A binder at this site has to cover small, nonpolar side chains on a set of strands while also accommodating the charged groups around them and the exposed backbone of a loop. The target is the epsilon subunit of F0F1 ATP synthase from Cryptobacteroides, and the binder is an antibody Fv. Every structure and outcome described here is computed, and none is measured.

Target sequence: MKLVIVSPTRTLCSTETDEVTFPGSAGRFTVLTGHAPLLSSLSAGEITYTSGKDRTVIAVKSGVVRVKDDNIEACVVTAEGDKR

Starting design: VH: QVQLPESGPRLVKPSETLSLTCSVSGESIKKNRAFWTWIRQHPGKGLEWIGNIFYLGFTWYSPSLKTRLTISIDTSKNQFYLRLNSATAADTAVYYCARISFEKKSPRTVANLMDVWGQGTTVTVSS VL: DIVMTQSPLSLPVTPGEPASISCRSSQSLQDSNGNNYLDWYLQKPGQSPQLLIYLASNRFSGVPDRFSGSGSGTYFTLKISRVEAEDVGVYYCMQSHYEVITFGQGTKVEIK

Co-folded model of the target and the binder:
């Protein structure tokens, strides 16, 4: 799967992954290869994904994710980049 | 080599729409996972960010301009656009388009590079 | 709002001597992984800005090694070890950590 995560000002992630977990507004959910098309809002929480041997965590305040044809594209506001 | 020429009217009357085009050459907007950016520079002043458009069409705007601003993209023409409604003399500036590309440095580090700029175009808002 | 404050705003230099420019942000530009989203640009007279330094300390491709960046959090420095005539222009720091991009007000470097 191709995973792209962006904030308003920069690309946070662009990688191949076999598994990514999102903090959906209705609860955490995991996307694996062959996942059905999805559009979901994100609540505050953590996006987690694996690329090779590395596990990465991105803390987010909000966002949206689209899943289609093993492409995963998320637009987020990070918890650290959130301007008060 | 990637080039980002800006084009559009150099003189805009107050209350009219300021409209600019950035023509991307040397690469495809559709294939490049980049941000496409508008920056302006008022006479004798520093750089001011206007907004970004991501290649998928998502937009982010400077809060001071958001209510008057539209940035759009046409991947078939390999162009992106700036529209600033209700222009005033305060919008007189040199306008640049730029690209923000990225490089993955490590699993925890992505470099974001505003590495290509247009030559700039001067827009004067005057009656 | 994120305020980026450069010092000095005007820097007359003698060729061959070192130069230093500081940039202070009103909020930390460092993420939880230690990355600092602070870049430096040079706008030579009559030209578009060009990228010099990204992620506080990395030289962009083709930038001479007399340019170096340092700092973290809220305070950053650009140094030129030996100023050359071609280094004149306005230097800008820029942050991209938050929901907006913000530039410093610029530092004009000129030969005295």
């Amino acid at each position: 799967m191709k995973l792209v995560i962006v904030s308003p000002t920069r690309t946070l992630c662009s990688t191949e992954t076999d598994e990514v977990t999102f903090p959906g507004s209705a609860g955490r959910f995991t996307v694996l290869t062959g996942h059905a098309p999805l559009l979901s809002s994100l609540s505050a929480g953590e996006i987690t994904y694996t690329s090779g041997k590395d596990r990465t965590v991105i803390a987010v305040k909000s966002g949206v994710v689209r899943v289609k044809d093993d492409n995963i594209e998320a637009c987020v506001v990070t918890a650290e980049g959130d301007k008060r | 080599q990637v080039q980002l020429p800006e084009s559009g009217p150099r003189l805009v009357k107050p209350s009219e729409t300021l409209s600019l085009t950035c023509s991307v050459s040397g690469e495809s907007i559709k294939k490049n996972r980049a941000f496409w950016t508008w920056i302006r520079q008022h006479p004798g002043k520093g750089l001011e960010w206007i907004g970004n458009i991501f290649y998928l069409g998502f937009t982010w705007y400077s809060p001071s301009l958001k209510t008057r601003l539209t940035i759009s993209i046409d991947t078939s023409k390999n162009q992106f656009y700036l529209r600033l409604n209700s222009a005033t003399a305060a919008d007189t500036a040199v306008y640049y388009c730029a690209r923000i590309s990225f490089e993955k440095k490590s699993p925890r580090t992505v470099a974001n590079l505003m590495d290509v700029w247009g030559q700039g175009t001067t827009v004067t808002v005057s009656s | 709002d994120i305020v980026m404050t450069q010092s000095p705003l005007s820097l007359p230099v003698t060729p061959g001597e070192p130069a230093s420019i500081s940039c202070r942000s009103s909020q930390s530009l460092q993420d939880s992984n230690g990355n600092n989203y602070l870049d430096w640009y040079l706008q030579k007279p009559g030209q578009s800005p060009q990228l010099l330094i990204y992620l506080a300390s990395n030289r962009f491709s083709g930038v001479p090694d007399r340019f170096s960046g340092s700092g973290s959090g809220t305070y950053f420095t650009l140094k030129i070890s030996r100023v050359e005539a071609e280094d004149v222009g306005v230097y800008y720091c820029m942050q991209s950590h938050y929901e907006v991009i913000t530039f410093g007000q610029g530092t004009k470097v000129e030969i005295k």

HC and LC mark the binder's heavy and light chains, each numbered sequentially, and residues with neither label belong to the target. Each trial is compared with the reference, the best design up to that point, beginning with the starting design.

Trial 1 changes N to T at position 112 of the HC, in CDR-H3. HC N112 rests against R10 and T11 and hydrogen bonds to the backbone of T11. Computed binding goes down sharply, and the edit is dropped. The variant has no reliable pose, so its contacts are unknown. The shorter, branched threonine probably cannot reach the backbone as the amide does.

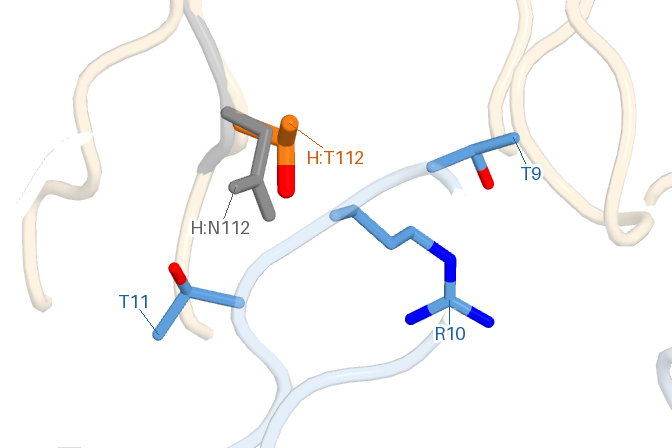
HC N to T at position 112, laid onto the reference pose near T9, R10 and T11, with the old side chain gray, the new one orange and the target blue. Throughout, dashed lines are the polar contacts of just the one model drawn; the text goes by what most predictions agree on, which may be fewer bonds.

Trial 2 changes R to N at position 33 of the HC, in CDR-H1. HC R33 lies against V4, close to the like charge of K2. The variant scores far below the reference and is set aside. The model cannot place it with confidence. Any relief from the repulsion with K2 seems to be outweighed by the loss of arginine's length and charge.

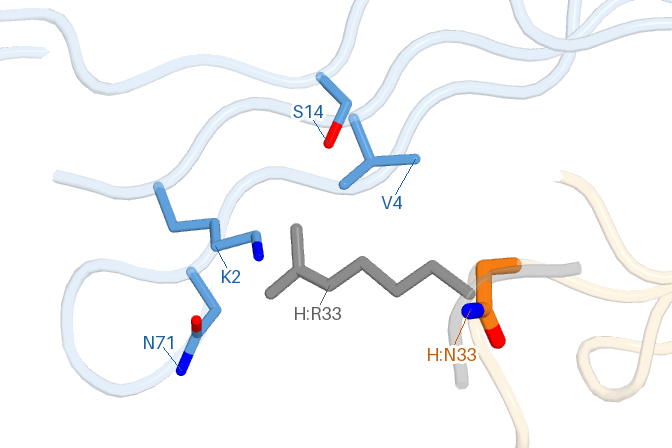
HC R to N at position 33, with K2, V4, S14 and N71.

In trial 3 the edit is F to W at position 58 of the HC, in CDR-H2, where the phenyl ring touches C75. Predicted binding is greatly improved, and this design becomes the reference. HC W58 keeps the contact with C75 and extends over V6, E73 and A74. The broader indole ring likely buries strand surface that phenylalanine leaves uncovered.

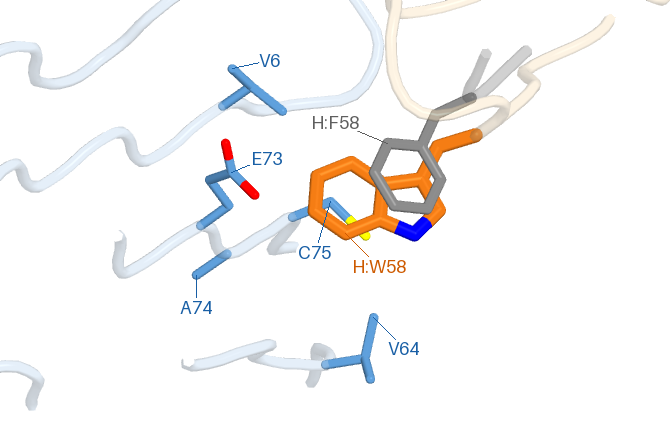
HC F to W at position 58, with V6, V64, E73, A74 and C75.

Trial 4 changes R to L at position 33 of the HC, replacing the arginine that touches V4 near K2. The edit is predicted to impair binding and is not kept. HC L33 still meets V4, and the like-charge pairing is gone. This suggests that a nonpolar contact with V4 is only part of what arginine supplies.

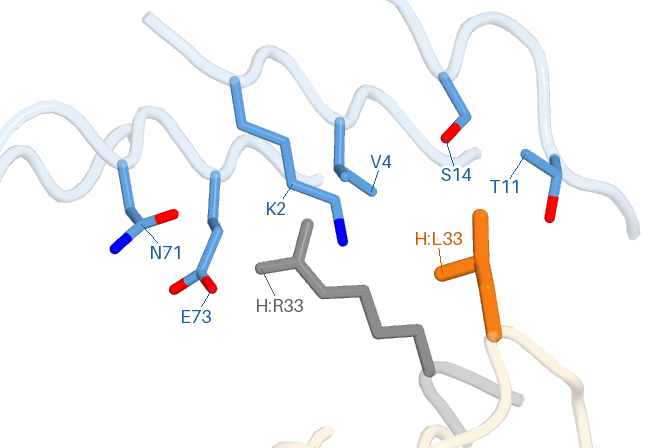
HC R to L at position 33, with K2, V4, T11, S14, N71 and E73.

Trial 5 makes the edit R to K at position 33 of the HC, again starting from the arginine beside V4 and K2. Predicted binding is essentially unchanged, so the reference stays. HC K33 touches V4 without sitting close to K2. Leucine makes the same contact and fares worse, so a long, flexible, positive side chain is probably what matters, perhaps because the acidic E73 is nearby.

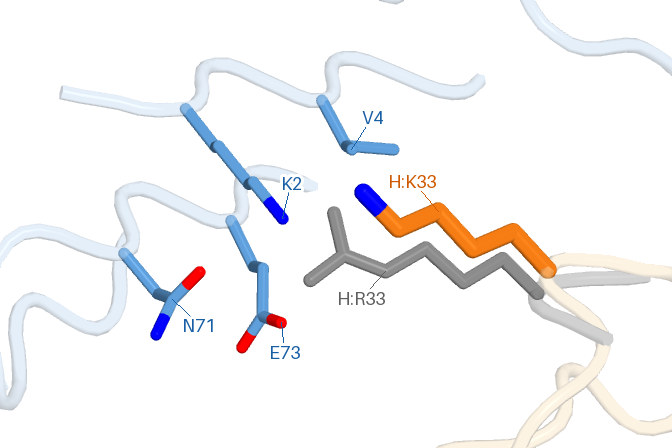
HC R to K at position 33, with K2, V4, N71 and E73.

Trial 6 changes Y to L at position 98 of the LC, in CDR-L3. LC Y98 leans on G81, and its backbone hydrogen bonds to T9. The variant scores about level with the reference and is not adopted. LC L98 retains the bond to T9 and touches E80 instead of G81. Nearby, LC H97 now binds R10 through a backbone hydrogen bond in place of its earlier one, and LC E99 is no longer close to D82. The aromatic ring appears dispensable, plausibly because the main chain provides the key contact.

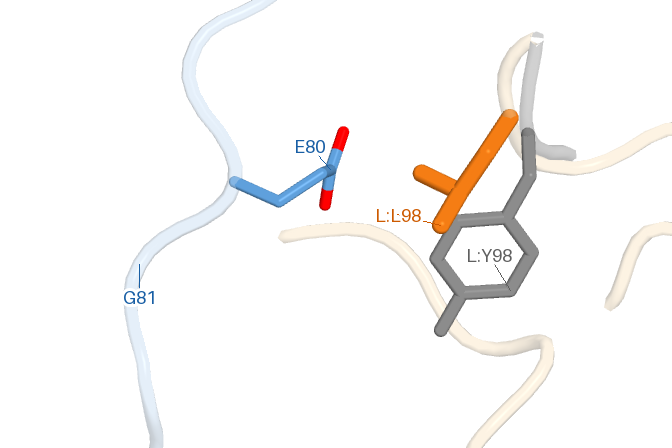
LC Y to L at position 98, with E80 and G81.

Trial 7 changes R to W at position 33 of the HC, where the reference touches V4 and approaches K2. By the model, the variant is much less likely to bind, and it is discarded. HC W33 lies against both K2 and V4, but HC W58 loses contact with E73 and LC E99 with V77. The rigid, uncharged ring may shift the binder enough to loosen its fit elsewhere.

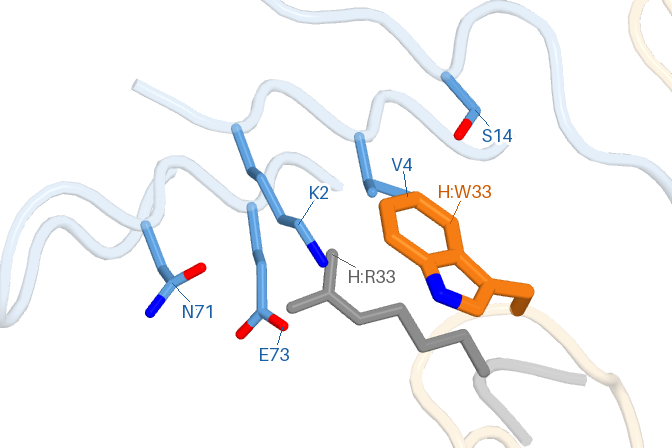
HC R to W at position 33, with K2, V4, S14, N71 and E73.

Trial 8 combines F to I at position 54 of the HC, N to Y at position 112 of the HC, and E to W at position 99 of the LC. HC F54 covers V4 and V6, while HC N112 touches R10 and T11 and bonds to the T11 backbone. LC E99 contacts P8 and V77, hydrogen bonds to the K83 backbone and sits near the like charge of D82. Predicted binding is severely reduced, and none of the edits is kept. No trustworthy pose emerges. Losing the HC N112 amide is a plausible cause, given trial 1, but the effects cannot be separated.

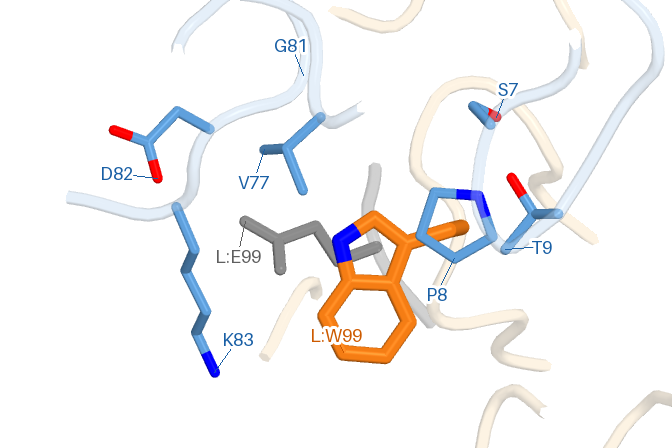
LC E to W at position 99, laid onto the reference pose near P8, V77, D82 and K83.

Trial 9 changes E to N at position 99 of the LC, the glutamate that contacts P8, V77 and the K83 backbone near D82. Computed binding holds about steady, and the glutamate stays. LC N99 still touches P8 and bonds to the backbone of G81 through both its main chain and its side chain. These bonds and the removal of the charge may roughly offset the lost contacts with V77 and K83.

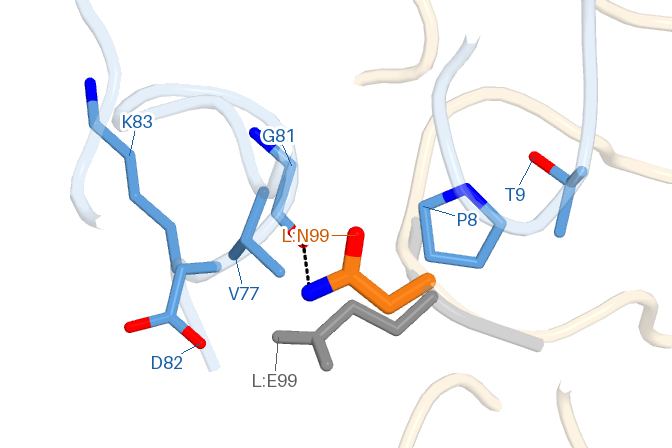
LC E to N at position 99, with P8, V77, G81, D82 and K83.

In trial 10 the edit is W to L at position 58 of the HC, where the indole spans V6, E73, A74 and C75. Computed binding goes down steeply, so tryptophan remains. HC L58 reaches only C75, as phenylalanine does. Being hydrophobic is apparently not enough here, and the side chain seems to need a broad, flat face.

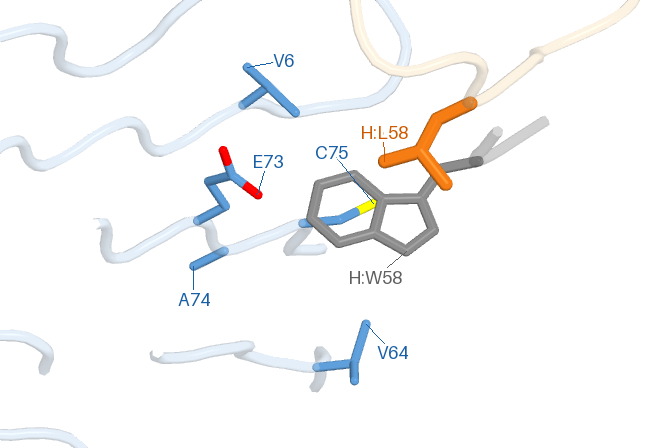
HC W to L at position 58, with V6, V64, E73, A74 and C75.

Trial 11 changes F to Y at position 54 of the HC, a CDR-H2 ring that rests on V4 and V6. The edit is predicted to improve binding and enters the reference. HC Y54 stays on V6, leaves V4 and hydrogen bonds to E73. HC Y55 also comes into contact with E73, while HC W60 loses V6. Tyrosine likely suits this boundary between nonpolar and charged surface, offering its ring to the valine and its hydroxyl to the carboxylate.

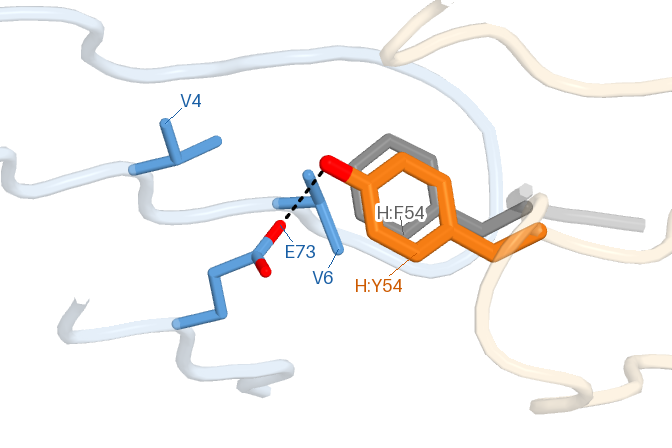
HC F to Y at position 54, with V4, V6 and E73.

Trial 12 makes three LC edits: Y to H at position 37, H to F at position 97, and Y to G at position 98. LC Y37, in CDR-L1, lies against R10, and both it and LC H97 hydrogen bond to that arginine. LC Y98 touches G81 and K83 and bonds to T9 through its backbone. The variant scores above the reference and replaces it, carrying all three edits forward.

LC H37 still contacts R10 but without the hydrogen bond, and LC F97 only grazes T9, R10 and D82. LC G98 preserves the backbone bond to T9, and LC E99 is no longer near D82. These mostly reduced contacts do not readily explain the gain, and no single edit can be credited.

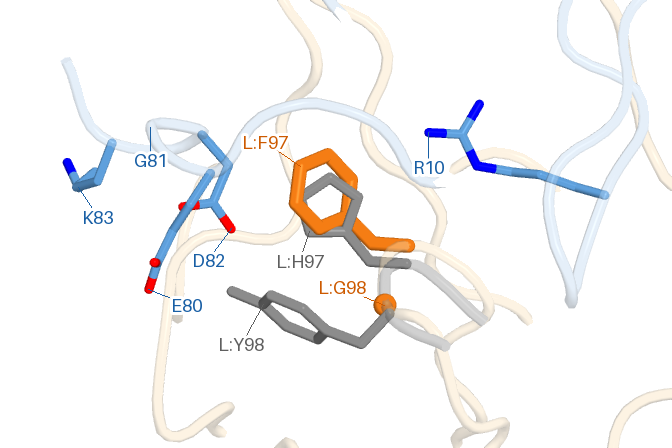
LC Y to G at position 98 and H to F at position 97, with R10, E80, G81, D82 and K83.

Trial 13 makes three HC edits: R to D at position 33, Y to F at position 55, and N to I at position 112. In the current reference, HC R33 touches V4, hydrogen bonds to N71 and forms a salt bridge with E73. HC Y55 lies against E73 and hydrogen bonds to it, and HC N112 contacts R10 and T11, bonding to the T11 backbone. The model finds this variant far less likely to bind, and the reference stands. Its pose is too uncertain to read. Each edit removes a polar partner of the target, and aspartate could repel E73, but their individual shares are unknown.

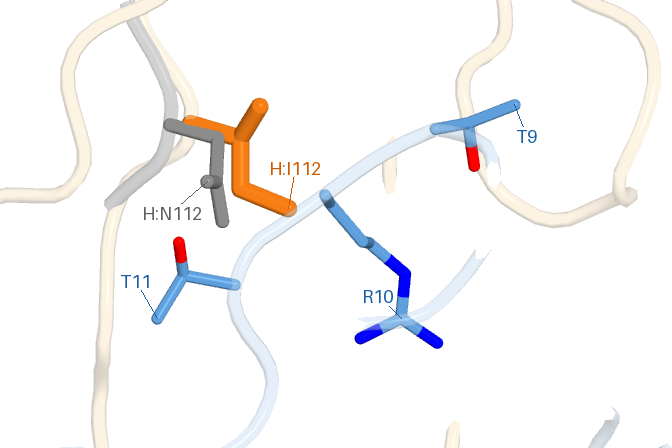
HC N to I at position 112, laid onto the reference pose near T9, R10 and T11.

Trial 14 changes F to L at position 35 of the HC, a CDR-H1 residue in contact with V6 and R10. Predicted binding is improved, and the variant becomes the reference. HC L35 touches only R10, but HC W60 gains contact with V6 and S7, and LC F97 with G81. Meanwhile HC R33 loses its bond to N71, HC K104 its bond to the S14 backbone, and HC V110 its contact with T11. The smaller side chain may let HC W60 settle closer, though the mix of gains and losses leaves the cause uncertain.

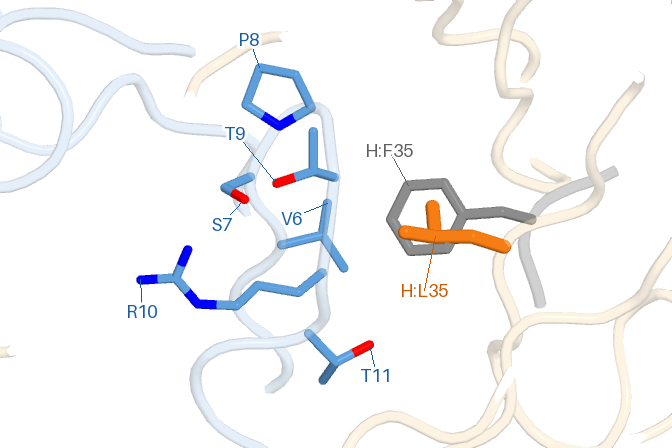
HC F to L at position 35, with V6, S7, P8 and R10.

Trial 15 changes S to T at position 96 of the LC, whose backbone hydrogen bonds to T9 and R10. Predicted binding is about the same, so serine is retained. LC T96 keeps those bonds and also presses against both residues. The extra methyl group seems to add little to an interaction made through the main chain.

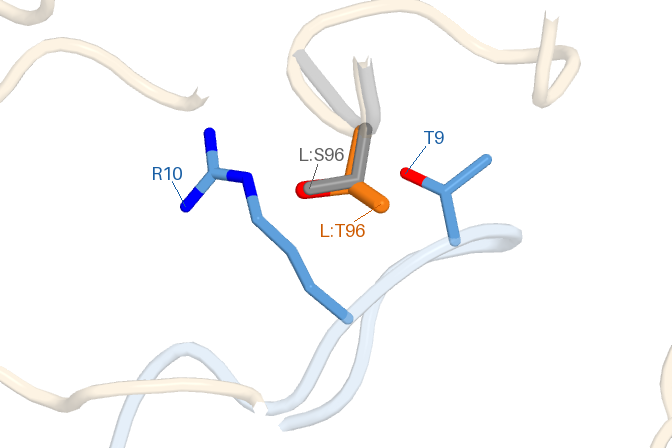
LC S to T at position 96, with T9 and R10.

The best design overall comes from trial 14 and carries HC L35, Y54 and W58 together with LC H37, F97 and G98. Its predicted binding is far above that of the starting design, and its interface is modelled with confidence.

Final design: VH: QVQLPESGPRLVKPSETLSLTCSVSGESIKKNRALWTWIRQHPGKGLEWIGNIYYLGWTWYSPSLKTRLTISIDTSKNQFYLRLNSATAADTAVYYCARISFEKKSPRTVANLMDVWGQGTTVTVSS VL: DIVMTQSPLSLPVTPGEPASISCRSSQSLQDSNGNNHLDWYLQKPGQSPQLLIYLASNRFSGVPDRFSGSGSGTYFTLKISRVEAEDVGVYYCMQSFGEVITFGQGTKVEIK

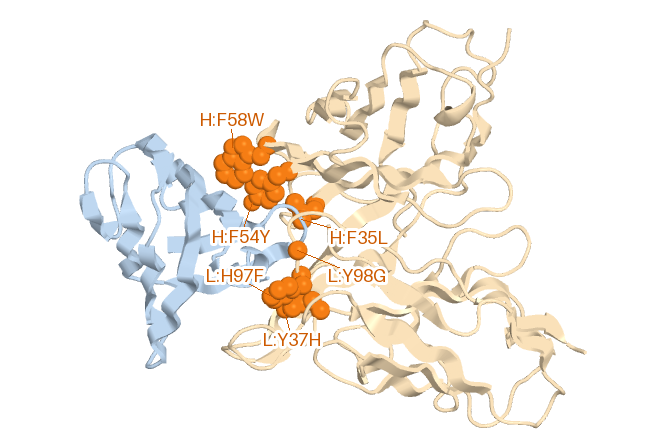
The whole final complex, with the target pale blue, the binder pale orange and the side chains that differ from the start as orange spheres.

The predictions favor broad aromatic cover of the strand surface around V6 and C75, supplied by HC W58 alongside HC W60. Beside it they favor partners for E73: a tyrosine hydroxyl at HC 54 and a long, positive side chain at HC 33, with HC Y55 also bonding there. At HC 35, leucine is preferred to the bulkier phenylalanine. The stretch from P8 to T11 is held by hydrogen bonds from HC N52, HC N112 and the CDR-L3 backbone, and the side chains at LC 96, 98 and 99 tolerate some change. LC H37, F97 and G98 are supported only as a set.

The predictions argue against a smaller side chain at HC 58 and against a neutral one at HC 33, despite its closeness to K2. They also argue against replacing HC N112, although only threonine is tested there on its own.